Side-chain choices in a nanobody against a bacterial MIP18 family-like protein

How does a binder hold on to a surface that mixes exposed backbone, small polar groups, charged side chains and scattered nonpolar patches? Every polar group it buries gives up water and needs a new partner, while every nonpolar patch calls for a matching shape. That is the problem posed by this site on a bacterial MIP18 family-like domain-containing protein, and the binder facing it is a nanobody.

The target sequence, which may be one domain of the full protein: MAKKLTKKDVIDALYNVIDMEIGLDIVNLGFVYGIDIDDDNNVKVVMTLTTPGCPLVAPLQEDVANRLKEIGANDVQVELVWDPPWNPSMMSEEARKRLLGE

The starting nanobody: EVQLVESGGGLVQAGGSLRLSCAASGFTISGDSMGWYRQAPGKQRVVVASISTKGSTWYANSVKGRFTISRDNAKNTVYLQMNSLKPEDTAVYYCARYHRDDNLINVSWGQGTQVTVSS

Computed backbone of the complex, before any changes:
Amino acid sequence: MAKKLTKKDVIDALYNVIDMEIGLDIVNLGFVYGIDIDDDNNVKVVMTLTTPGCPLVAPLQEDVANRLKEIGANDVQVELVWDPPWNPSMMSEEARKRLLGE
Amino acid sequence: EVQLVESGGGLVQAGGSLRLSCAASGFTISGDSMGWYRQAPGKQRVVVASISTKGSTWYANSVKGRFTISRDNAKNTVYLQMNSLKPEDTAVYYCARYHRDDNLINVSWGQGTQVTVSS
């Protein structure tokens, strides 16, 4: 029963990946820049973080990979990028309300 | 067609001021967070300032207190007022649009405008 994953399936799973320092999911934080899914359900996630070189990067990448494998992804690649650099205006309106008081 | 056109750059003495403008077309800026980035020669592009749809602003520490970002949704234009300019502010300045496309962040860039601050 191999279901072809959609971008929405991946995004829904990524809502469960929490940045431990901020306490909010990586989708609302504006960390997810891209998702590529091939015909074999290999998934590539292009994302950023607020702090390059943070020792918590590897656990976050592992959480992303594990969550996506749970929904049926075959291979998962997490590519960290720092361009464009993240800033708070990239957060969703909901995240800005909760974290910045907008 | 989405376009961001920067203007207002130039050569200025240290301590001087410039006002950058970013005229947007092909979309209405009222629904998007907007920002300014800069890239000095040989360096990575860095964020300078951003402004949310609700008018909340953020500034890099290096420009805080000297630069002011603002938006005029009626004119579909974003501004960067740069005061007390330093040689370290020399860079190409890019206007940026942040929009969420299927909950992914997409950033659109202008062509940039050169700011050169002489000592």

Every structure and every effect on binding described here is computed, not measured. Residues are numbered sequentially along each chain, without an antibody numbering scheme.

In the starting model, the nanobody's first two binding loops, CDR1 and CDR2, join framework residues in meeting the target between Asp83 and Glu102. The third loop, CDR3, shares that surface and also reaches target Ile11 and the stretch from Val27 to Ile35. Each variant is built on and compared with the incumbent, the best design up to that point.

What happens when S50L puts a leucine into CDR2? Predicted affinity decreases sharply. Binder Ser50 hydrogen-bonds to target Asn87 and Ser89, whereas the leucine variant has no reliable modelled placement on the target. Leucine is larger and has no hydroxyl, so it plausibly crowds these polar residues while leaving them short of a partner.

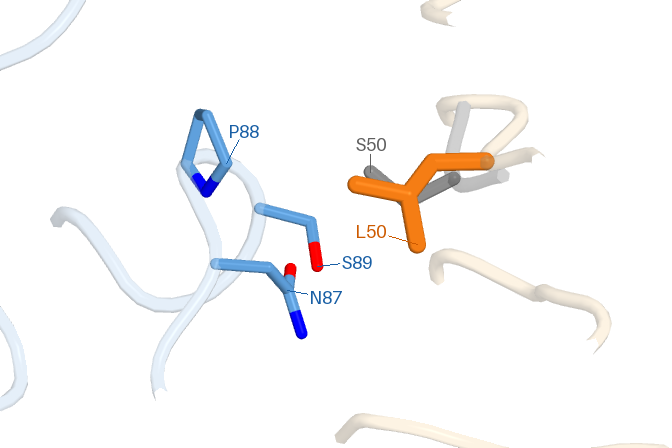
S50L, with the old side chain in gray, the new one in orange, and target Asn87, Pro88 and Ser89 in blue. Here and below, any dashes link polar atoms that lie close in one sampled model; the text follows the consensus of the predictions, so the two can differ.

What about S50R, which puts an arginine there? This too is predicted to impair binding severely. No dependable complex emerges in which to look for the bonds to target Asn87 and Ser89. Since a polar and a nonpolar replacement fare alike, the likely constraint is room, and the serine stays.

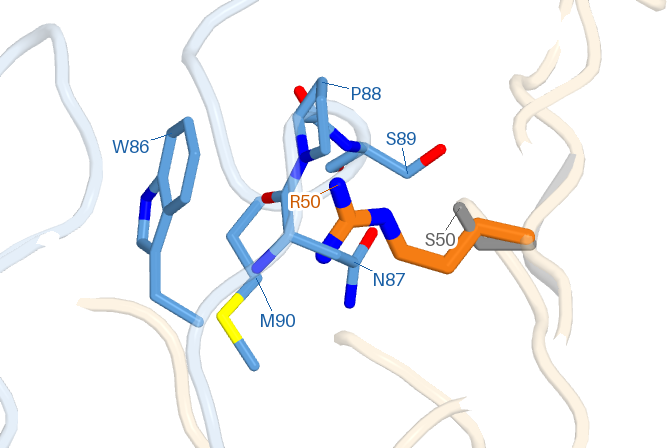
S50R laid onto the earlier design's pose, beside target residues Trp86 to Met90.

How does Y98H, an exchange of rings in CDR3, fare? Predicted binding is essentially unchanged, and the incumbent is kept. Binder Tyr98 hydrogen-bonds to target Asn87 and rests against Met90. Histidine keeps the methionine contact and bonds to target Ser89 instead, so one polar partner seems to stand in for another.

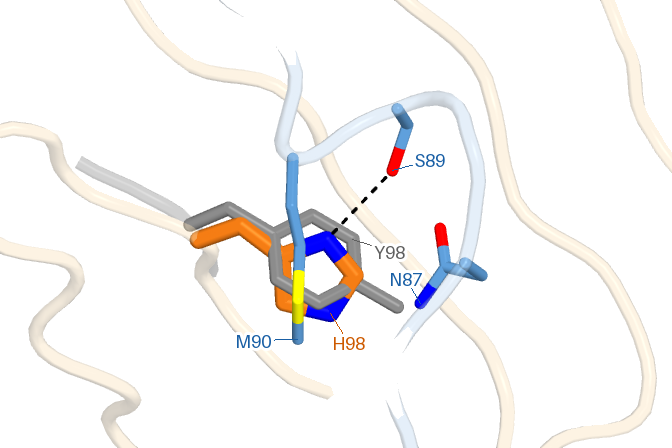
Y98H with target Asn87, Ser89 and Met90.

What does S52I do in CDR2? The variant ranks far lower. Binder Ser52 lies against target Arg96 and hydrogen-bonds to Glu102, but with isoleucine the docking becomes uncertain. A branched hydrocarbon cannot donate a hydrogen bond to glutamate, and it may fit poorly between two charged residues.

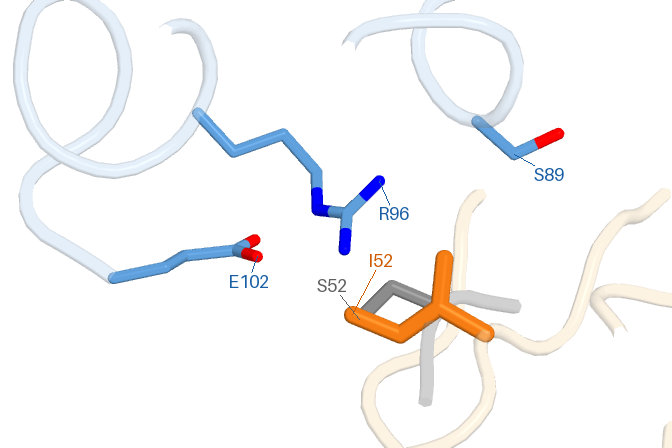
S52I near target Ser89, Arg96 and Glu102.

And I105F, which trades an aliphatic side chain in CDR3 for an aromatic one? It is predicted to be harmful. Binder Ile105 nestles among target Gly30, Tyr33 and Met90, while its backbone hydrogen-bonds to that of Val32. The phenylalanine variant cannot be placed with confidence; perhaps the ring is too bulky to let the two backbones meet.

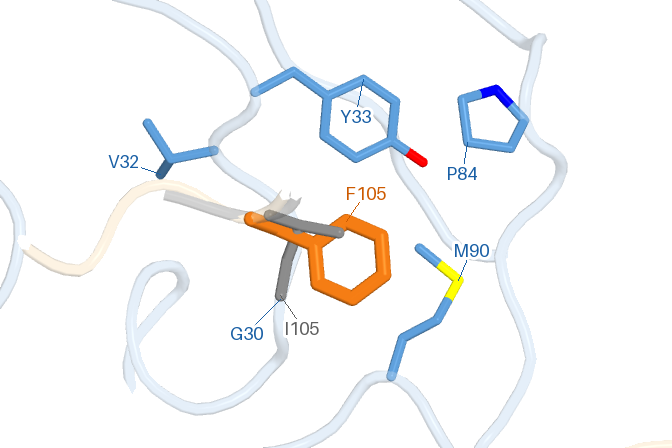
I105F among target Gly30, Val32, Tyr33, Pro84 and Met90.

What follows from S33H in CDR1? Predicted binding is greatly reduced. Binder Ser33 touches target Ser89 and hydrogen-bonds to its backbone, whereas histidine gives no trustworthy arrangement of the two proteins. A serine must come close to make such a bond, which suggests there is little space for a ring.

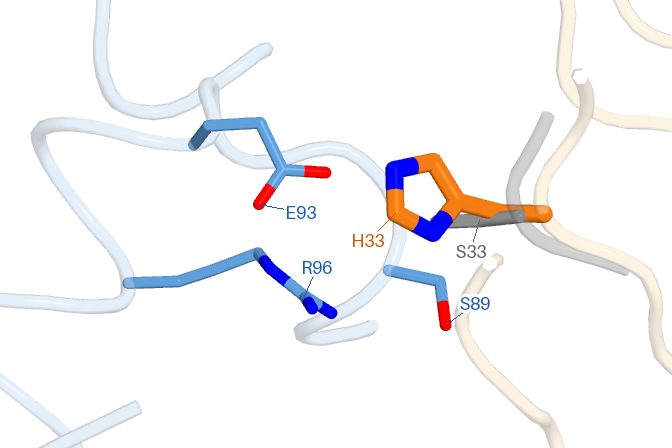
S33H with target Ser89, Glu93 and Arg96.

What if S52G removes a side chain altogether? Predicted affinity decreases steeply, and the modelled complex is again unreliable. Glycine cannot crowd anything, but neither can it supply serine's hydroxyl to target Glu102 or the same surface to Arg96. Read alongside isoleucine, this suggests that the serine contributes something beyond being small.

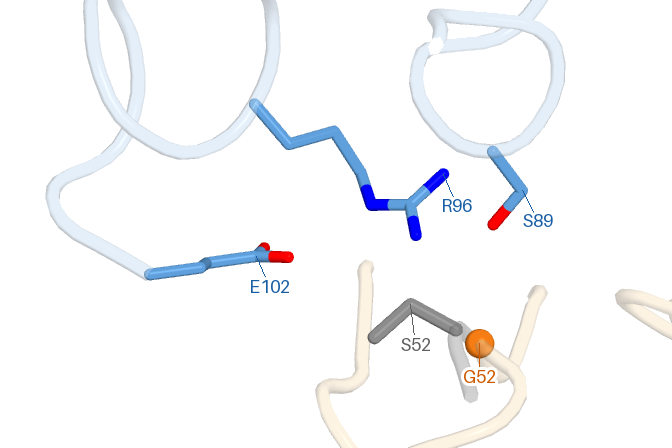
S52G beside target Ser89, Arg96 and Glu102.

How does CDR3 respond to L104H? The variant ranks lower. Binder Leu104 lies across target Val32, Gly34 and Ile35; histidine keeps Val32 and meets Tyr33 but loses the other two. A flat, polar ring may be an awkward match for this largely nonpolar patch.

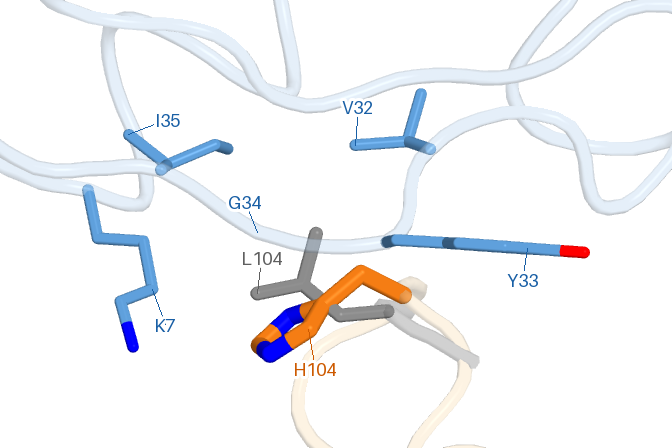
L104H with target Lys7 and the stretch from Val32 to Ile35.

And how does it respond to L104G? This substitution is predicted to improve binding, and the variant becomes the incumbent. Glycine gives up leucine's packing and only grazes target Ile11 and Val32. Its neighbours gain, however: binder Asp102 now meets target Lys7 and Lys8, and binder Asn103 hydrogen-bonds to Lys7. Glycine allows backbone angles that leucine and histidine disfavor, so it may let the loop settle toward the helix bearing those lysines.

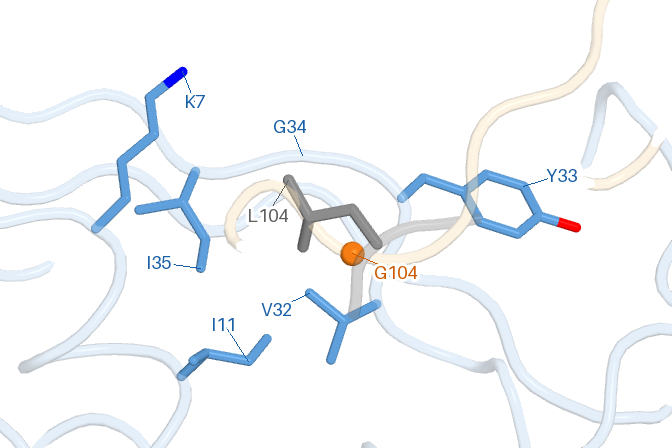
L104G with target Lys7, Ile11 and the stretch from Val32 to Ile35.

What comes of D102L, which replaces an acidic side chain in that loop with a nonpolar one? Predicted affinity increases, and the substitution is carried forward. Binder Asp102 touches target Lys7 and Lys8 without forming a salt bridge, and leucine touches only Lys8. Binder Asn103 gains packing against target Lys7, though it loses packing on Gly34 and a hydrogen bond to the backbone of Ile35. These mixed changes do not clearly explain the gain. One possibility is that leucine suits the hydrocarbon stem of a lysine and costs less to draw out of water.

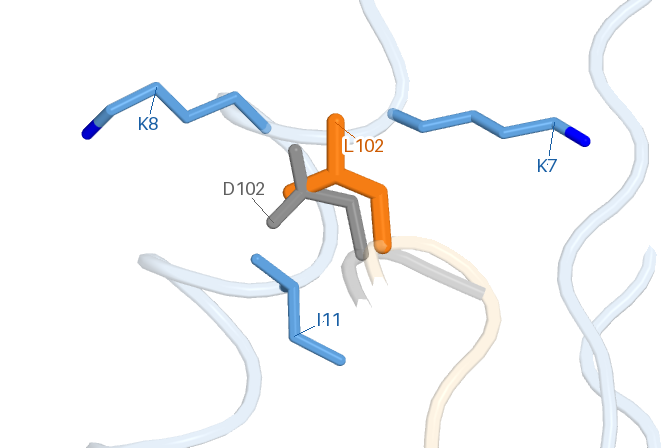
D102L beside target Lys7, Lys8 and Ile11.

What does N103H do next door? It is predicted to be very harmful. Binder Asn103 leans on and hydrogen-bonds to target Lys7, and pairs its backbone with that of Gly34. Histidine keeps the lysine bond and touches Gly34, but the backbone pairing moves to target Ile35, and binder Ile105 loses contact with target Tyr33 and Met90. The loop appears to slip along the strand, at a cost two residues away.

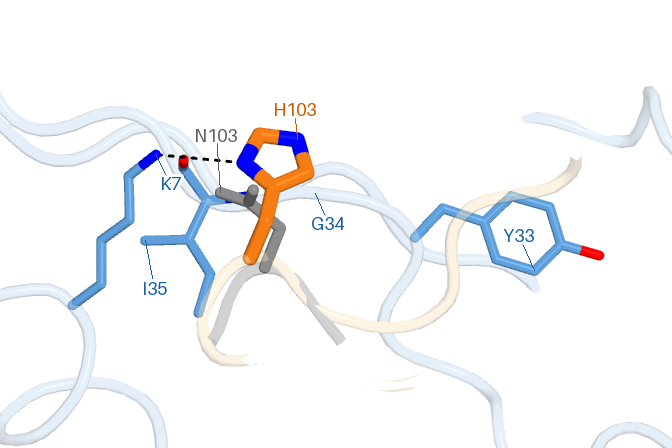
N103H with target Lys7, Tyr33, Gly34 and Ile35.

Back in CDR2, what is the effect of S56Y? The variant ranks much lower. Binder Ser56 touches and hydrogen-bonds to target Glu102. Tyrosine meets target Leu100 instead, and binder Lys54 also loses its contact with Glu102. Both side chains carry a hydroxyl, but tyrosine probably holds it too far out to serve the same partner.

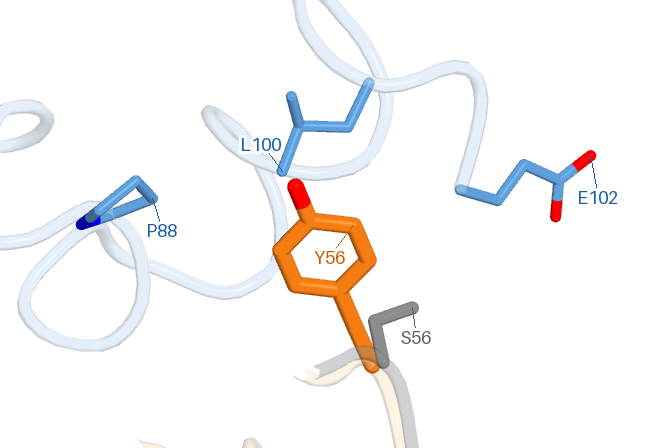
S56Y near target Pro88, Leu100 and Glu102.

What happens when I105V shortens a side chain by one carbon? Predicted binding is improved, and this variant takes over as the incumbent. Valine keeps the packing against target Gly30, Tyr33 and Met90 and the backbone bond to Val32, so the contacts do not explain the difference. A snug site would account for both this result and the setback with phenylalanine.

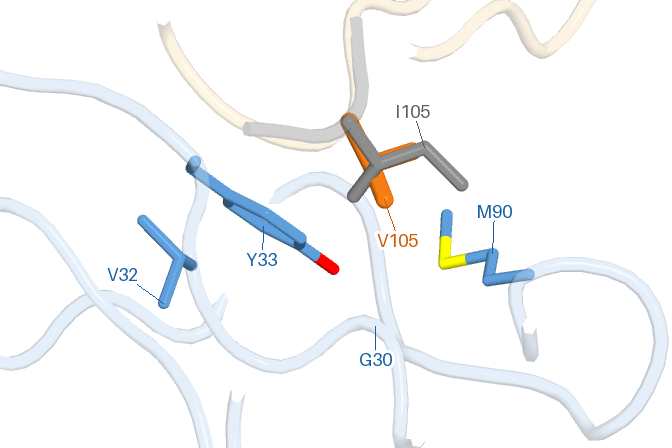
I105V among target Gly30, Val32, Tyr33 and Met90.

How does R100F fare in CDR3? It is predicted to impair binding. Binder Arg100 hydrogen-bonds to the backbones of target Val27 and Met90 and lies against Ser92. Phenylalanine finds contact with target Met91 and Ser92 but makes neither bond, and the packing apparently falls short of replacing them.

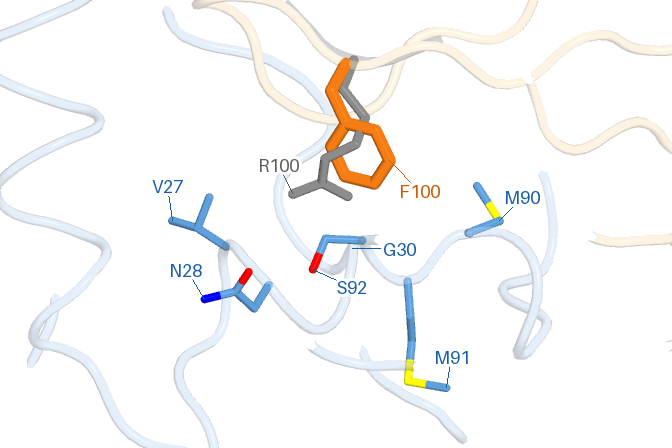
R100F with target Val27, Met90, Met91 and Ser92.

And R100L at the same position? Predicted affinity decreases greatly. Leucine loses arginine's backbone bonds and keeps no consistent contact with the target. That may be why it costs more than phenylalanine, which at least reaches the surface.

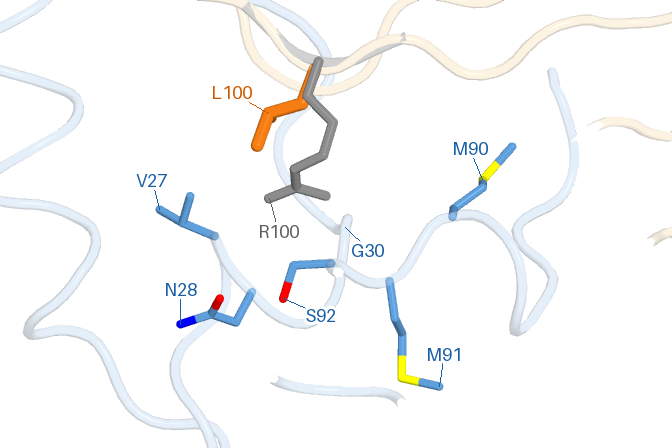
R100L near target Val27, Met90, Met91 and Ser92.

What about S52Q, which exchanges a hydroxyl for an amide? Predicted binding is strongly reduced. Glutamine still rests on target Arg96 but hydrogen-bonds to Ser89 in place of Glu102. Although binder Tyr98 gains contact with target Ser89, binder Ser33 loses both its contacts with that residue, and binder Thr53 loses its bond to target Arg96. The longer side chain seems to take a neighbour's partner and unsettle the network.

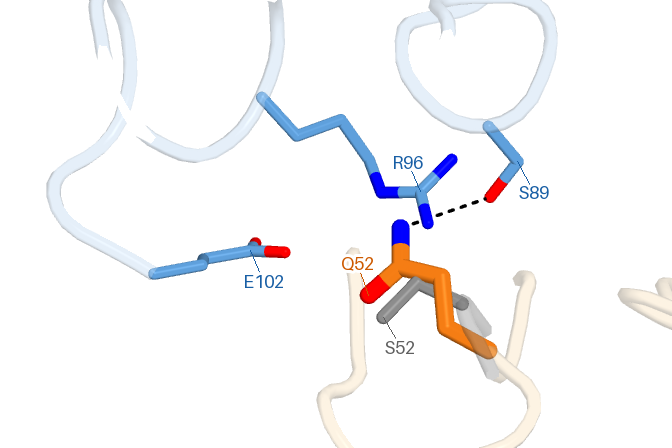
S52Q with target Ser89, Arg96 and Glu102.

What results when Y98S keeps a hydroxyl and drops the ring? The variant ranks far lower. Serine lacks tyrosine's bond to target Asn87 and scarcely reaches Met90, and binder Trp58 loses its contact with Asn87 as well. Given that histidine is tolerated in the starting design, the position probably needs a ring's reach and surface.

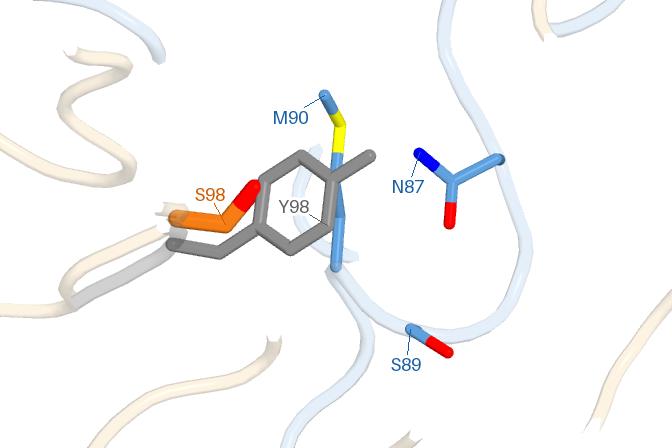
Y98S beside target Asn87, Ser89 and Met90.

The best design overall carries D102L, L104G and I105V, all in CDR3. It ranks far higher than the start, and its interface is predicted with confidence.

Its sequence: EVQLVESGGGLVQAGGSLRLSCAASGFTISGDSMGWYRQAPGKQRVVVASISTKGSTWYANSVKGRFTISRDNAKNTVYLQMNSLKPEDTAVYYCARYHRDLNGVNVSWGQGTQVTVSS

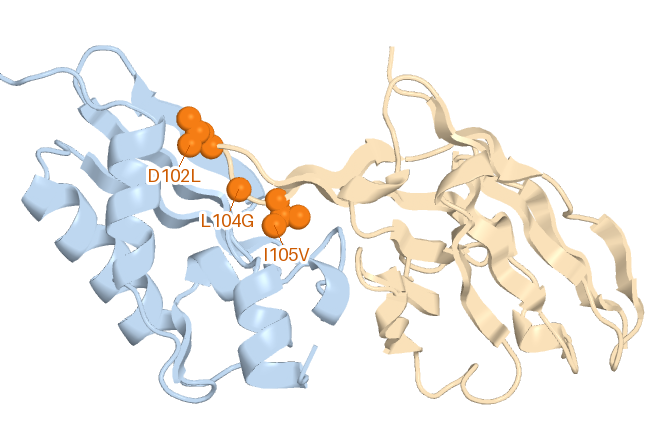
The whole final complex, with the target in pale blue, the binder in pale orange, and the positions changed by D102L, L104G and I105V as orange spheres.

So what does this target want from a binder? Around target Asn87, Ser89, Arg96 and Glu102, the predictions favor short hydrogen-bonding side chains, namely serines at binder positions 33, 50, 52 and 56. Every larger replacement tried there ranks far lower, as does glycine at 52. They also favor a ring with a polar group at binder position 98, and arginine at 100 to reach the target backbone. Binder Tyr37, Val47, Thr53, Lys54, Trp58, Val107 and Trp109 complete the modelled interface, though no variant tests them.

Along the target's Val32 to Ile35 stretch and the nearby lysines, the predictions favor leucine at binder position 102, asparagine at 103, glycine at 104 and a compact valine at 105. They argue against histidine at 103 or 104, phenylalanine at 105, serine at 98, and nonpolar replacements for the arginine at 100.